The starting design is an 89-residue minibinder against the pyocin activator protein PrtN from Alteromonadaceae.

Target sequence: MNSTTLSLLAQFGSAIIPFTDVVEKYIEVSYDTAIKQVKAGDIELNIFRLGNRQSSPYLVHVDDLSALLEKKRKNAMESLKECARELASARGKR

Starting design: MSRKEREEARIVRRVLAFLEFLKRILEKLMLPGVEANNEFADEFEEVMISAIEALEEKGRISEENAEALKERAREIAEEAKERARERAS

Backbone model:
């Protein structure tokens, strides 16, 4: 088990996490917007319900949340490297 | 102020702005208690130091400004690691 998953387990206290808690902590949009973004594929996160009722809460497995956050870190590092190359290549003017 | 001095000042301001943006990114993505946080912050620092050294090598910024910018990058990485440790407690 990697340290990201261990951190999330310690943070949330469960391997199955209410999506409301995930949105509050890690997805900086409204809950309804977050659901739309997941369904549209904009957020690469599996959400599910255990019951068939409309009132059943959306849930997230800690492994899937860990993967999402690790991907966000990787993407941020790739973006950083691109921006750093652009800064390093700035032309002098005379 | 000479043209070279104005160009250097612009570059220094741009690098500083980028460093402050990176500080916000590190704070957002460094989860409490994650062992890899130190490596993540160190990699950000290394990338920025390399970019700053490249600017200095090309003559685009002075040695004095390059050292100040590198120190800021080191401060940001260390502050992010300390903040992540505090959030874990």
């Amino acid at each position: 088990m990697n340290s990201t998953t261990l951190s999330l387990l310690a943070q949330f206290g469960s391997a199955i996490i209410p999506f409301t808690d995930v949105v509050e902590k890690y997805i900086e949009v409204s809950y309804d917007t977050a659901i739309k973004q997941v369904k549209a594929g904009d957020i690469e996160l599996n959400i599910f319900r255990l019951g068939n009722r409309q009132s059943s809460p959306y849930l997230v497995h800690v492994d899937d949340l860990s993967a999402l956050l690790e991907k966000k870190r990787k993407n941020a590092m790739e973006s950083l490297k691109e921006c750093a190359r652009e800064l390093a290549s700035a032309r002098g003017k005379r | 102020m000479s043209r070279k001095e104005r160009e250097e000042a612009r570059i220094v301001r741009r690098v500083l702005a980028f460093l402050e943006f990176l500080k916000r990114i590190l704070e957002k993505l460094m989860l409490p208690g994650v062992e890899a946080n130190n490596e993540f912050a160190d990699e950000f620092e290394e990338v920025m130091i390399s970019a700053i050294e490249a600017l200095e090598e090309k003559g685009r910024i002075s040695e004095e400004n390059a050292e100040a910018l590198k120190e800021r990058a080191r401060e940001i990485a260390e502050e992010a690691k300390e903040r992540a440790r505090e959030r874990a407690s």

The binder lays two helices along a target helix near the C-terminus. From helix 1, Phe18 rests on the target's Leu80, Cys83 and Leu87. From helix 2, Phe40, Phe44 and Val47 cover the target's Arg73, Met77 and Leu80, while Glu43 forms a salt bridge with its Lys81. The loop between these binder helices reaches the target's Ser7 and Tyr26.

All structures and outcomes here come from a structure prediction model, so real binding may differ. Each mutant is built on the running best and compared with it.

## Mutant 1

Problem: What does N37Q+S50E, both in helix 2, do to the starting design?

Solution: Predicted affinity is about the same, so the starting design remains the running best. The binder's Asn37 hydrogen-bonds to the target's Arg73, whereas the longer Gln37 finds no steady partner. Binder position 50 has none as serine or glutamate. The hydrogen bond seems dispensable, though shifted loop contacts may compensate.

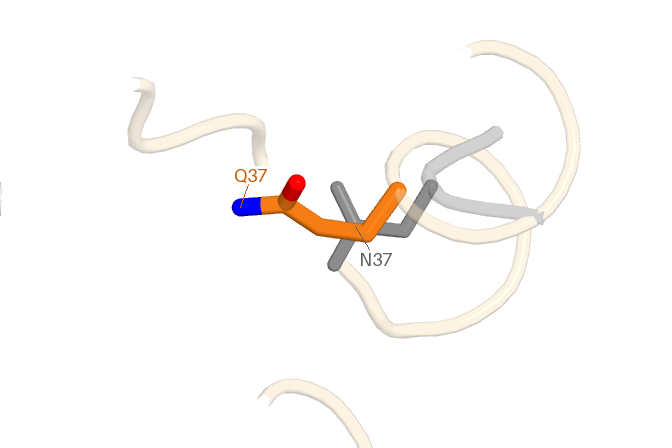
N37Q with the old binder laid onto the new pose, old side chain gray and new orange; target residues, blue in close-ups, are too distant to be drawn here. Each close-up shows one of several predicted models, with close polar atoms joined by dashes; the text follows the consensus of the predictions, so the two can differ.

## Mutant 2

Problem: How does A54P, late in helix 2, fare?

Solution: It leaves predicted affinity essentially unchanged and is not kept. The binder's Ala54 only grazes the target's Ala88, while Pro54 packs against it. Proline cannot donate a backbone hydrogen bond and tends to strain helices, which may offset the added contact.

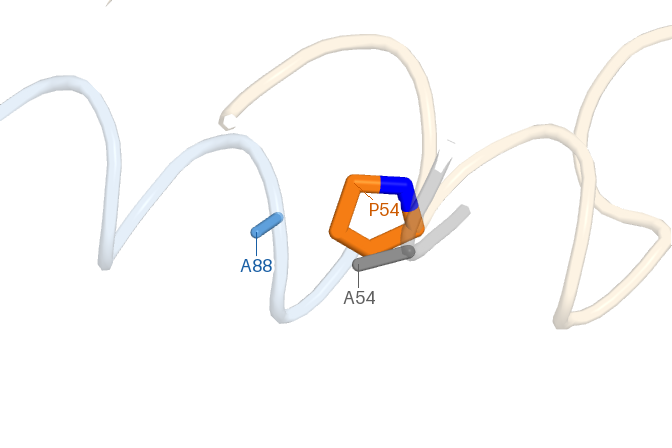
A54P beside the target's Ala88.

## Mutant 3

Problem: What follows from E7D+I25M in helix 1?

Solution: There is no clear change in predicted affinity, and the running best stands. Shortening the binder's Glu7 to aspartate removes a faint touch on the target's Arg91. The flexible Met25 reaches the target's Ala76, where Ile25 had no steady contact, but the binder's Arg14 leaves the target's Leu87. Gains and losses may cancel.

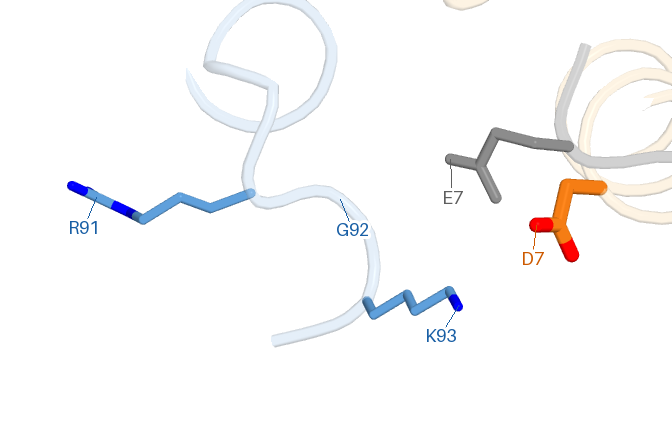
E7D with the target's Arg91, Gly92 and Lys93.

## Mutant 4

Problem: What happens when F18L+F21L replaces two aromatic rings in helix 1?

Solution: Predicted affinity is higher, and this mutant becomes the running best. Like Phe18, the binder's Leu18 packs on the target's Leu80 and Cys83, but it trades Leu87 for Ala84. Binder position 21 has no steady target contact before or after. Smaller hydrophobic side chains may let the helices settle together better, although neither substitution can be credited alone.

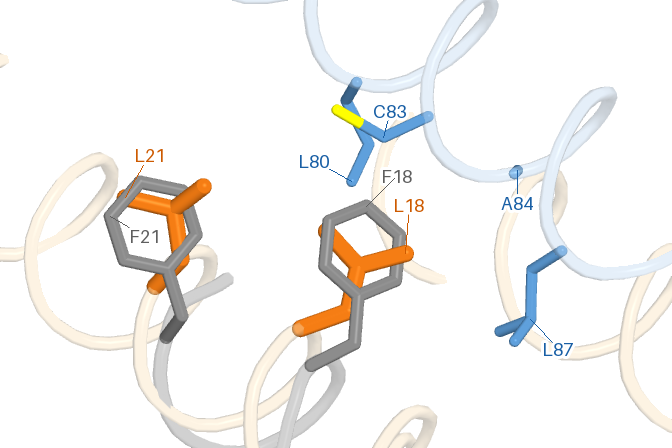
F18L+F21L with the target's Leu80, Cys83, Ala84 and Leu87.

## Mutant 5

Problem: What is the effect of R10K+A54S, one substitution in each helix?

Solution: Predicted affinity holds about level, and neither is carried forward. Binder position 10 keeps its positive charge and still lacks a steady target partner. Ser54, like the alanine before it, just brushes the target's Ala88. Both are mild changes at the margin of the interface, which probably explains the result.

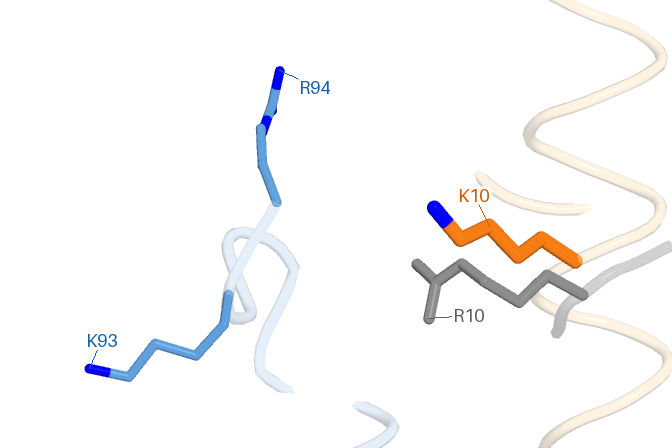
R10K with the target's Lys93 and Arg94.

## Mutant 6

Problem: How does the design respond to L18R+F44A?

Solution: With predicted affinity about the same, the running best stays. The binder's Arg18 keeps the target's Cys83 and reaches Leu87, presumably with its hydrocarbon stem, but gives up Leu80 and Ala84. The binder's Phe44 covered the target's Ala76, Met77 and Leu80, whereas Ala44 hardly reaches the last two. The contacts do not explain why so much lost packing costs so little.

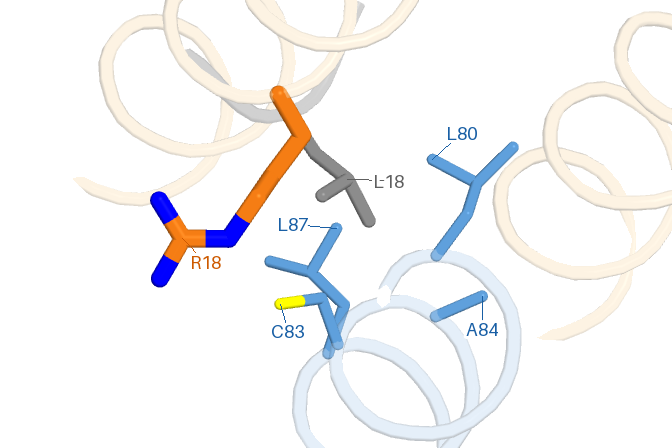
L18R with the target's Leu80, Cys83, Ala84 and Leu87.

## Mutant 7

Problem: What comes of F40I+E43D in helix 2?

Solution: Predicted affinity is lower, and the pair is dropped. The binder's Ile40 still packs on the target's Arg73, as Phe40 did. Asp43, one carbon shorter than glutamate, loses the salt bridge to the target's Lys81 and only skims Met77. Charge without reach may be insufficient, though losing the ring at position 40 could also matter.

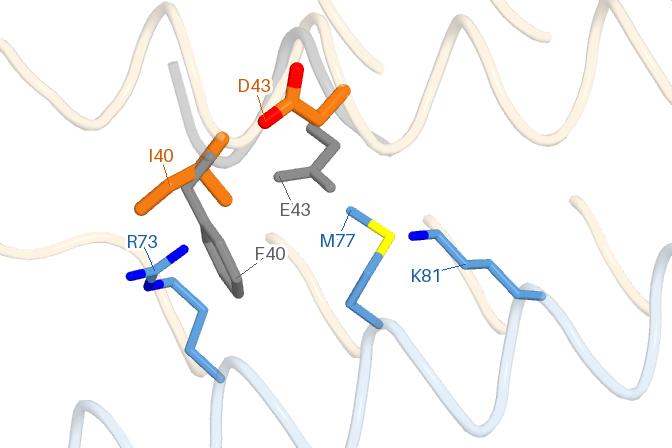
F40I+E43D with the target's Arg73, Met77 and Lys81.

## Mutant 8

Problem: Where does A36Q+E43Y, also in helix 2, leave the design?

Solution: The mutant has lower predicted affinity and is set aside. The binder's Gln36 turns alanine's faint contact with the target's Ser3 into a hydrogen bond. Tyr43 packs on the target's Met77 and Leu80 but cannot form glutamate's salt bridge with Lys81, and the binder's Val47 also loses that lysine. The new contacts may be worth less than the charge pair.

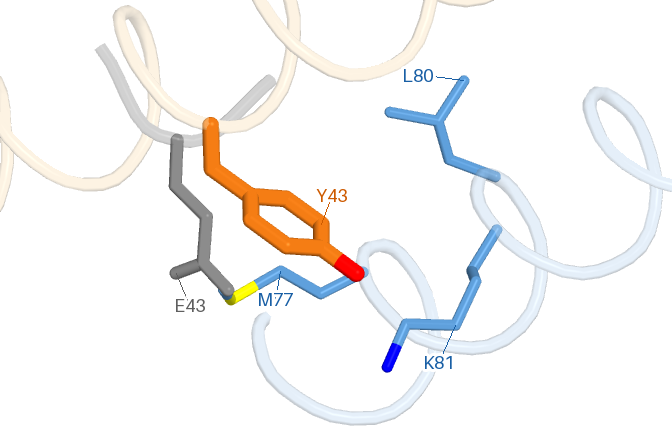
E43Y with the target's Met77, Leu80 and Lys81.

## Mutant 9

Problem: What happens when F40L+F44V replaces two aromatic rings in helix 2?

Solution: Predicted affinity is far lower, so the running best is retained. The model cannot place this mutant reliably, leaving no new contacts to read. The binder's Phe40 had rested on the target's Arg73, and Phe44 on its Ala76, Met77 and Leu80. Shrinking both may remove too much packing, but this pair cannot show which substitution is responsible.

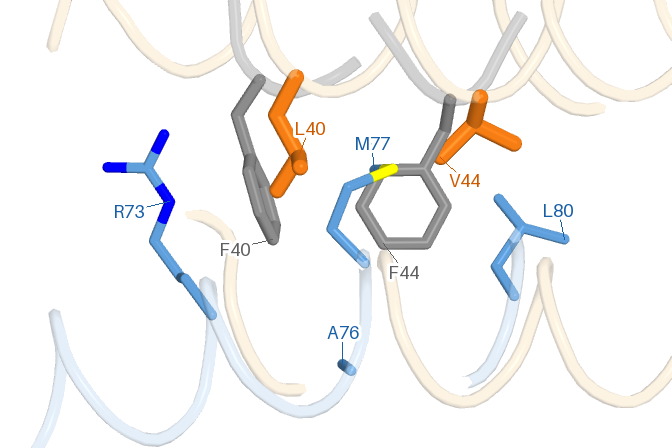
F40L+F44V with the target's Arg73, Ala76, Met77 and Leu80.

## Mutant 10

Problem: What does L18Q do on its own in helix 1?

Solution: It lowers predicted affinity, and Leu18 stays. The binder's leucine lay on the target's Leu80, Cys83 and Ala84, while Gln18 packs only on Leu87. A polar amide probably suits this nonpolar patch poorly. Arginine was tolerated alongside F44A, perhaps because its longer stem still reached the target's Cys83.

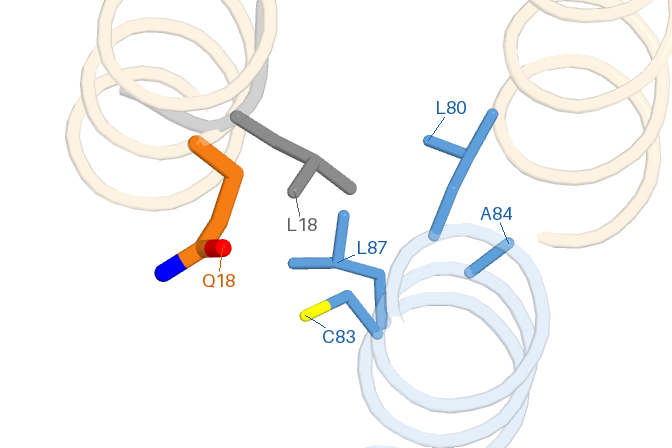
L18Q with the target's Leu80, Cys83, Ala84 and Leu87.

## Mutant 11

Problem: How does A36L+E43L, two leucines in helix 2, turn out?

Solution: A much lower predicted affinity rules it out. No dependable binding pose emerges, so any explanation is tentative. The binder's Leu43 cannot replace glutamate's salt bridge with the target's Lys81, and Leu36 puts nonpolar bulk where alanine just reached the target's polar Ser3. Either could contribute.

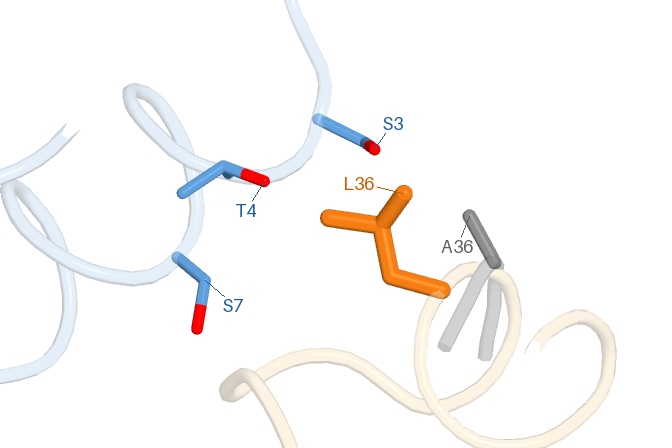
A36L, with the mutant laid onto the earlier design's pose, near the target's Ser3, Thr4 and Ser7.

## Mutant 12

Problem: What is the effect of M30K in the connecting loop?

Solution: Predicted affinity is higher, making this the running best. The binder's Met30 scarcely met the target's Arg73. Lys30 instead packs on the target's Tyr26 and forms a salt bridge with its Glu28, which the binder's Lys28 gives up. Lysine likely fits because it offers a hydrocarbon stem to the ring and a positive tip to the acid. The binder's Pro32 also gains packing on the target's Thr4 and Ser7.

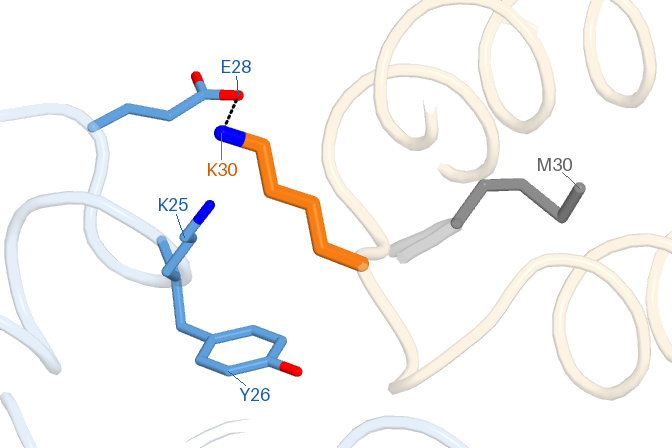
M30K, with the old binder laid onto the new pose, beside the target's Lys25, Tyr26 and Glu28.

## Mutant 13

Problem: What does F44V do by itself in helix 2?

Solution: This mutant has higher predicted affinity and takes over as the running best. The binder's Phe44 was by now packing only on the target's Leu80, while Val44 reaches both Met77 and Leu80. The binder's Leu18 picks up the target's Leu80 and Ala84, and Glu43 moves its salt bridge from the target's Lys81 to Arg73. The compact valine may allow closer seating. This casts suspicion on F40L, or the combination, in mutant 9, although that mutant also lacked Lys30.

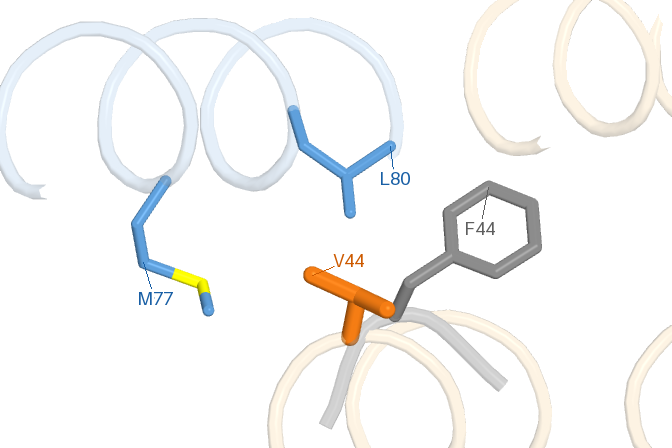
F44V with the target's Met77 and Leu80.

## Mutant 14

Problem: How does I11F+L22G in helix 1 fare?

Solution: Predicted affinity is higher, and both substitutions join the running best. The binder's Phe11 reaches the target's Ala90, where Ile11 had no steady contact. Gly22, like Leu22, is only marginally in touch with the target's Leu80. Meanwhile the binder's Leu21 gains the target's Leu80 and Cys83, and Leu18 gains Leu87. The added ring and the removed bulk may together seat helix 1 better, but their shares are unknown.

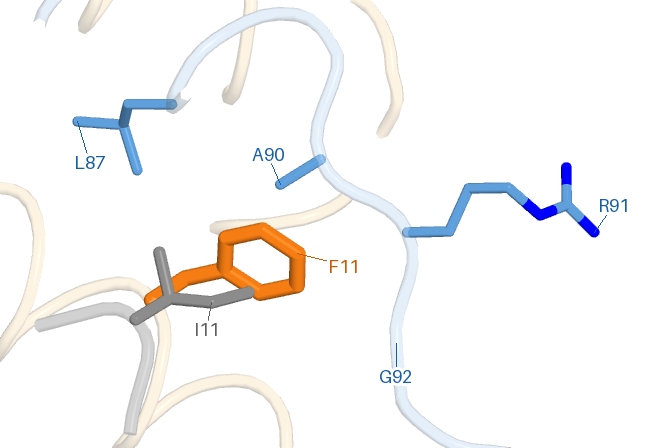
I11F with the target's Leu87, Ala90, Arg91 and Gly92.

## Mutant 15

Problem: What follows from K58G at the end of helix 2?

Solution: Predicted affinity hardly moves, and Lys58 is retained. This binder lysine hydrogen-bonds to the backbone of the target's Ala88, while glycine makes no steady contact. A bond at the rim probably adds little because water can replace it.

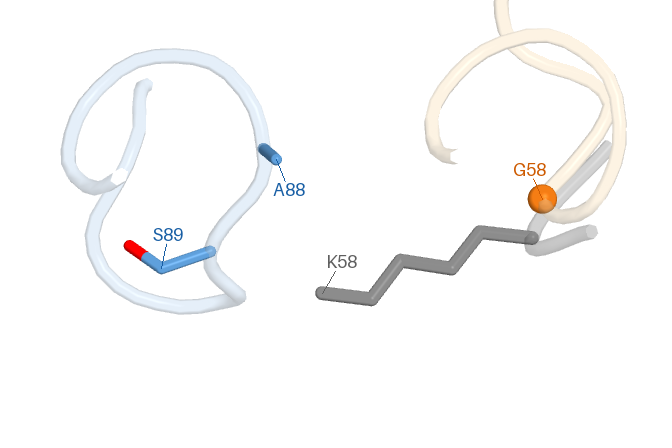
K58G with the target's Ala88 and Ser89.

## Mutant 16

Problem: What does P32E+E43K, in the loop and helix 2, do?

Solution: The result is lower predicted affinity, so the running best stands. The binder's Glu32 keeps proline's packing on the target's Thr4, Ser7 and Leu8, adding a hydrogen bond to Thr4 and a salt bridge to Arg73. The binder's Lys43 loses glutamate's bridge to that arginine and only grazes the target's Met77. A positive charge near the target's Arg73 and Lys81 may be repelled, and losing proline may loosen the loop.

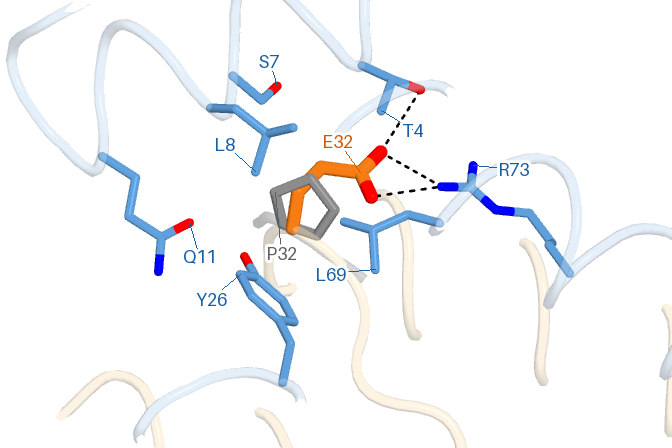
P32E with the target's Thr4, Ser7, Leu8 and Arg73.

## Mutant 17

Problem: What comes of R60G, in the loop after helix 2?

Solution: Predicted affinity is about unchanged, and the substitution is not adopted. The binder's Arg60 packs on the target's Arg91, while Gly60 has no steady partner. The binder's Leu18 also slips off the target's Leu87. Contact between two like-charged side chains at the edge may be worth little.

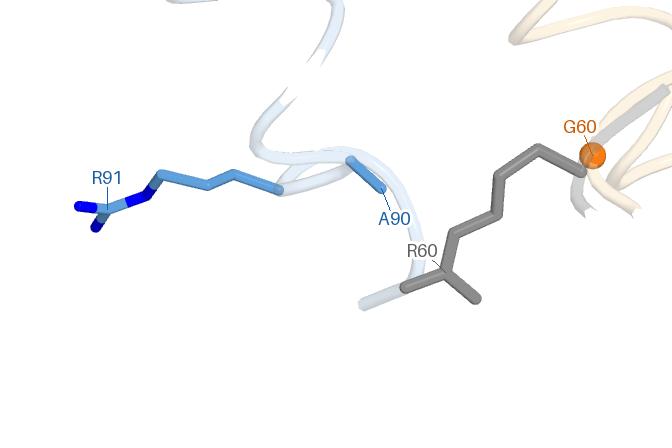
R60G with the target's Ala90 and Arg91.

## What the target wants

The overall best is mutant 14, which carries I11F+F18L+F21L+L22G+M30K+F44V. Its interface is modelled confidently, and its predicted affinity is far higher than the starting design's.

Final design: MSRKEREEARFVRRVLALLELGKRILEKLKLPGVEANNEFADEVEEVMISAIEALEEKGRISEENAEALKERAREIAEEAKERARERAS

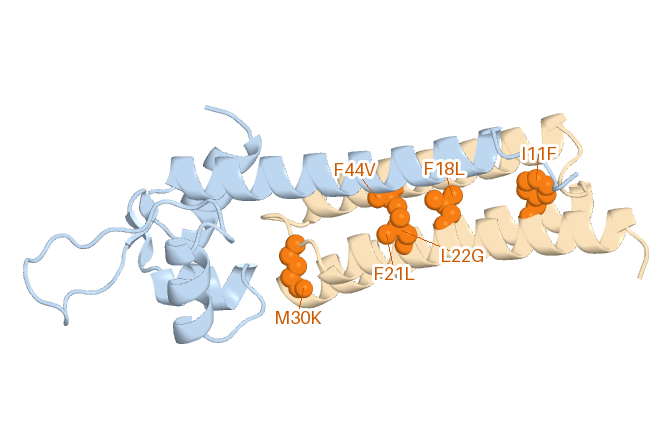
The final complex, with the target pale blue, the binder pale orange and side chains that differ from the start as orange spheres.

The predictions favor compact hydrophobic side chains along the target's Leu80, Cys83, Ala84 and Leu87, supplied by the binder's Leu18, Leu21, Val44, Val47, Ala51 and Leu55. Aromatic rings appear to fit on either side, with the binder's Phe40 on the target's Arg73 and Met77, and Phe11 on its Ala90. The evidence for those rings, and for Leu21 and Gly22, comes only from paired substitutions.

The predictions also favor two charges on the binder: Lys30 beside the target's Tyr26 and Glu28, and Glu43 within reach of its Arg73 or Lys81. The binder's Lys58 and Arg60 seem optional. They argue against glutamine at binder position 18 and against replacing Phe40 or Glu43. Every mutant that changes either of those two has lower predicted affinity, though each also carries a second substitution.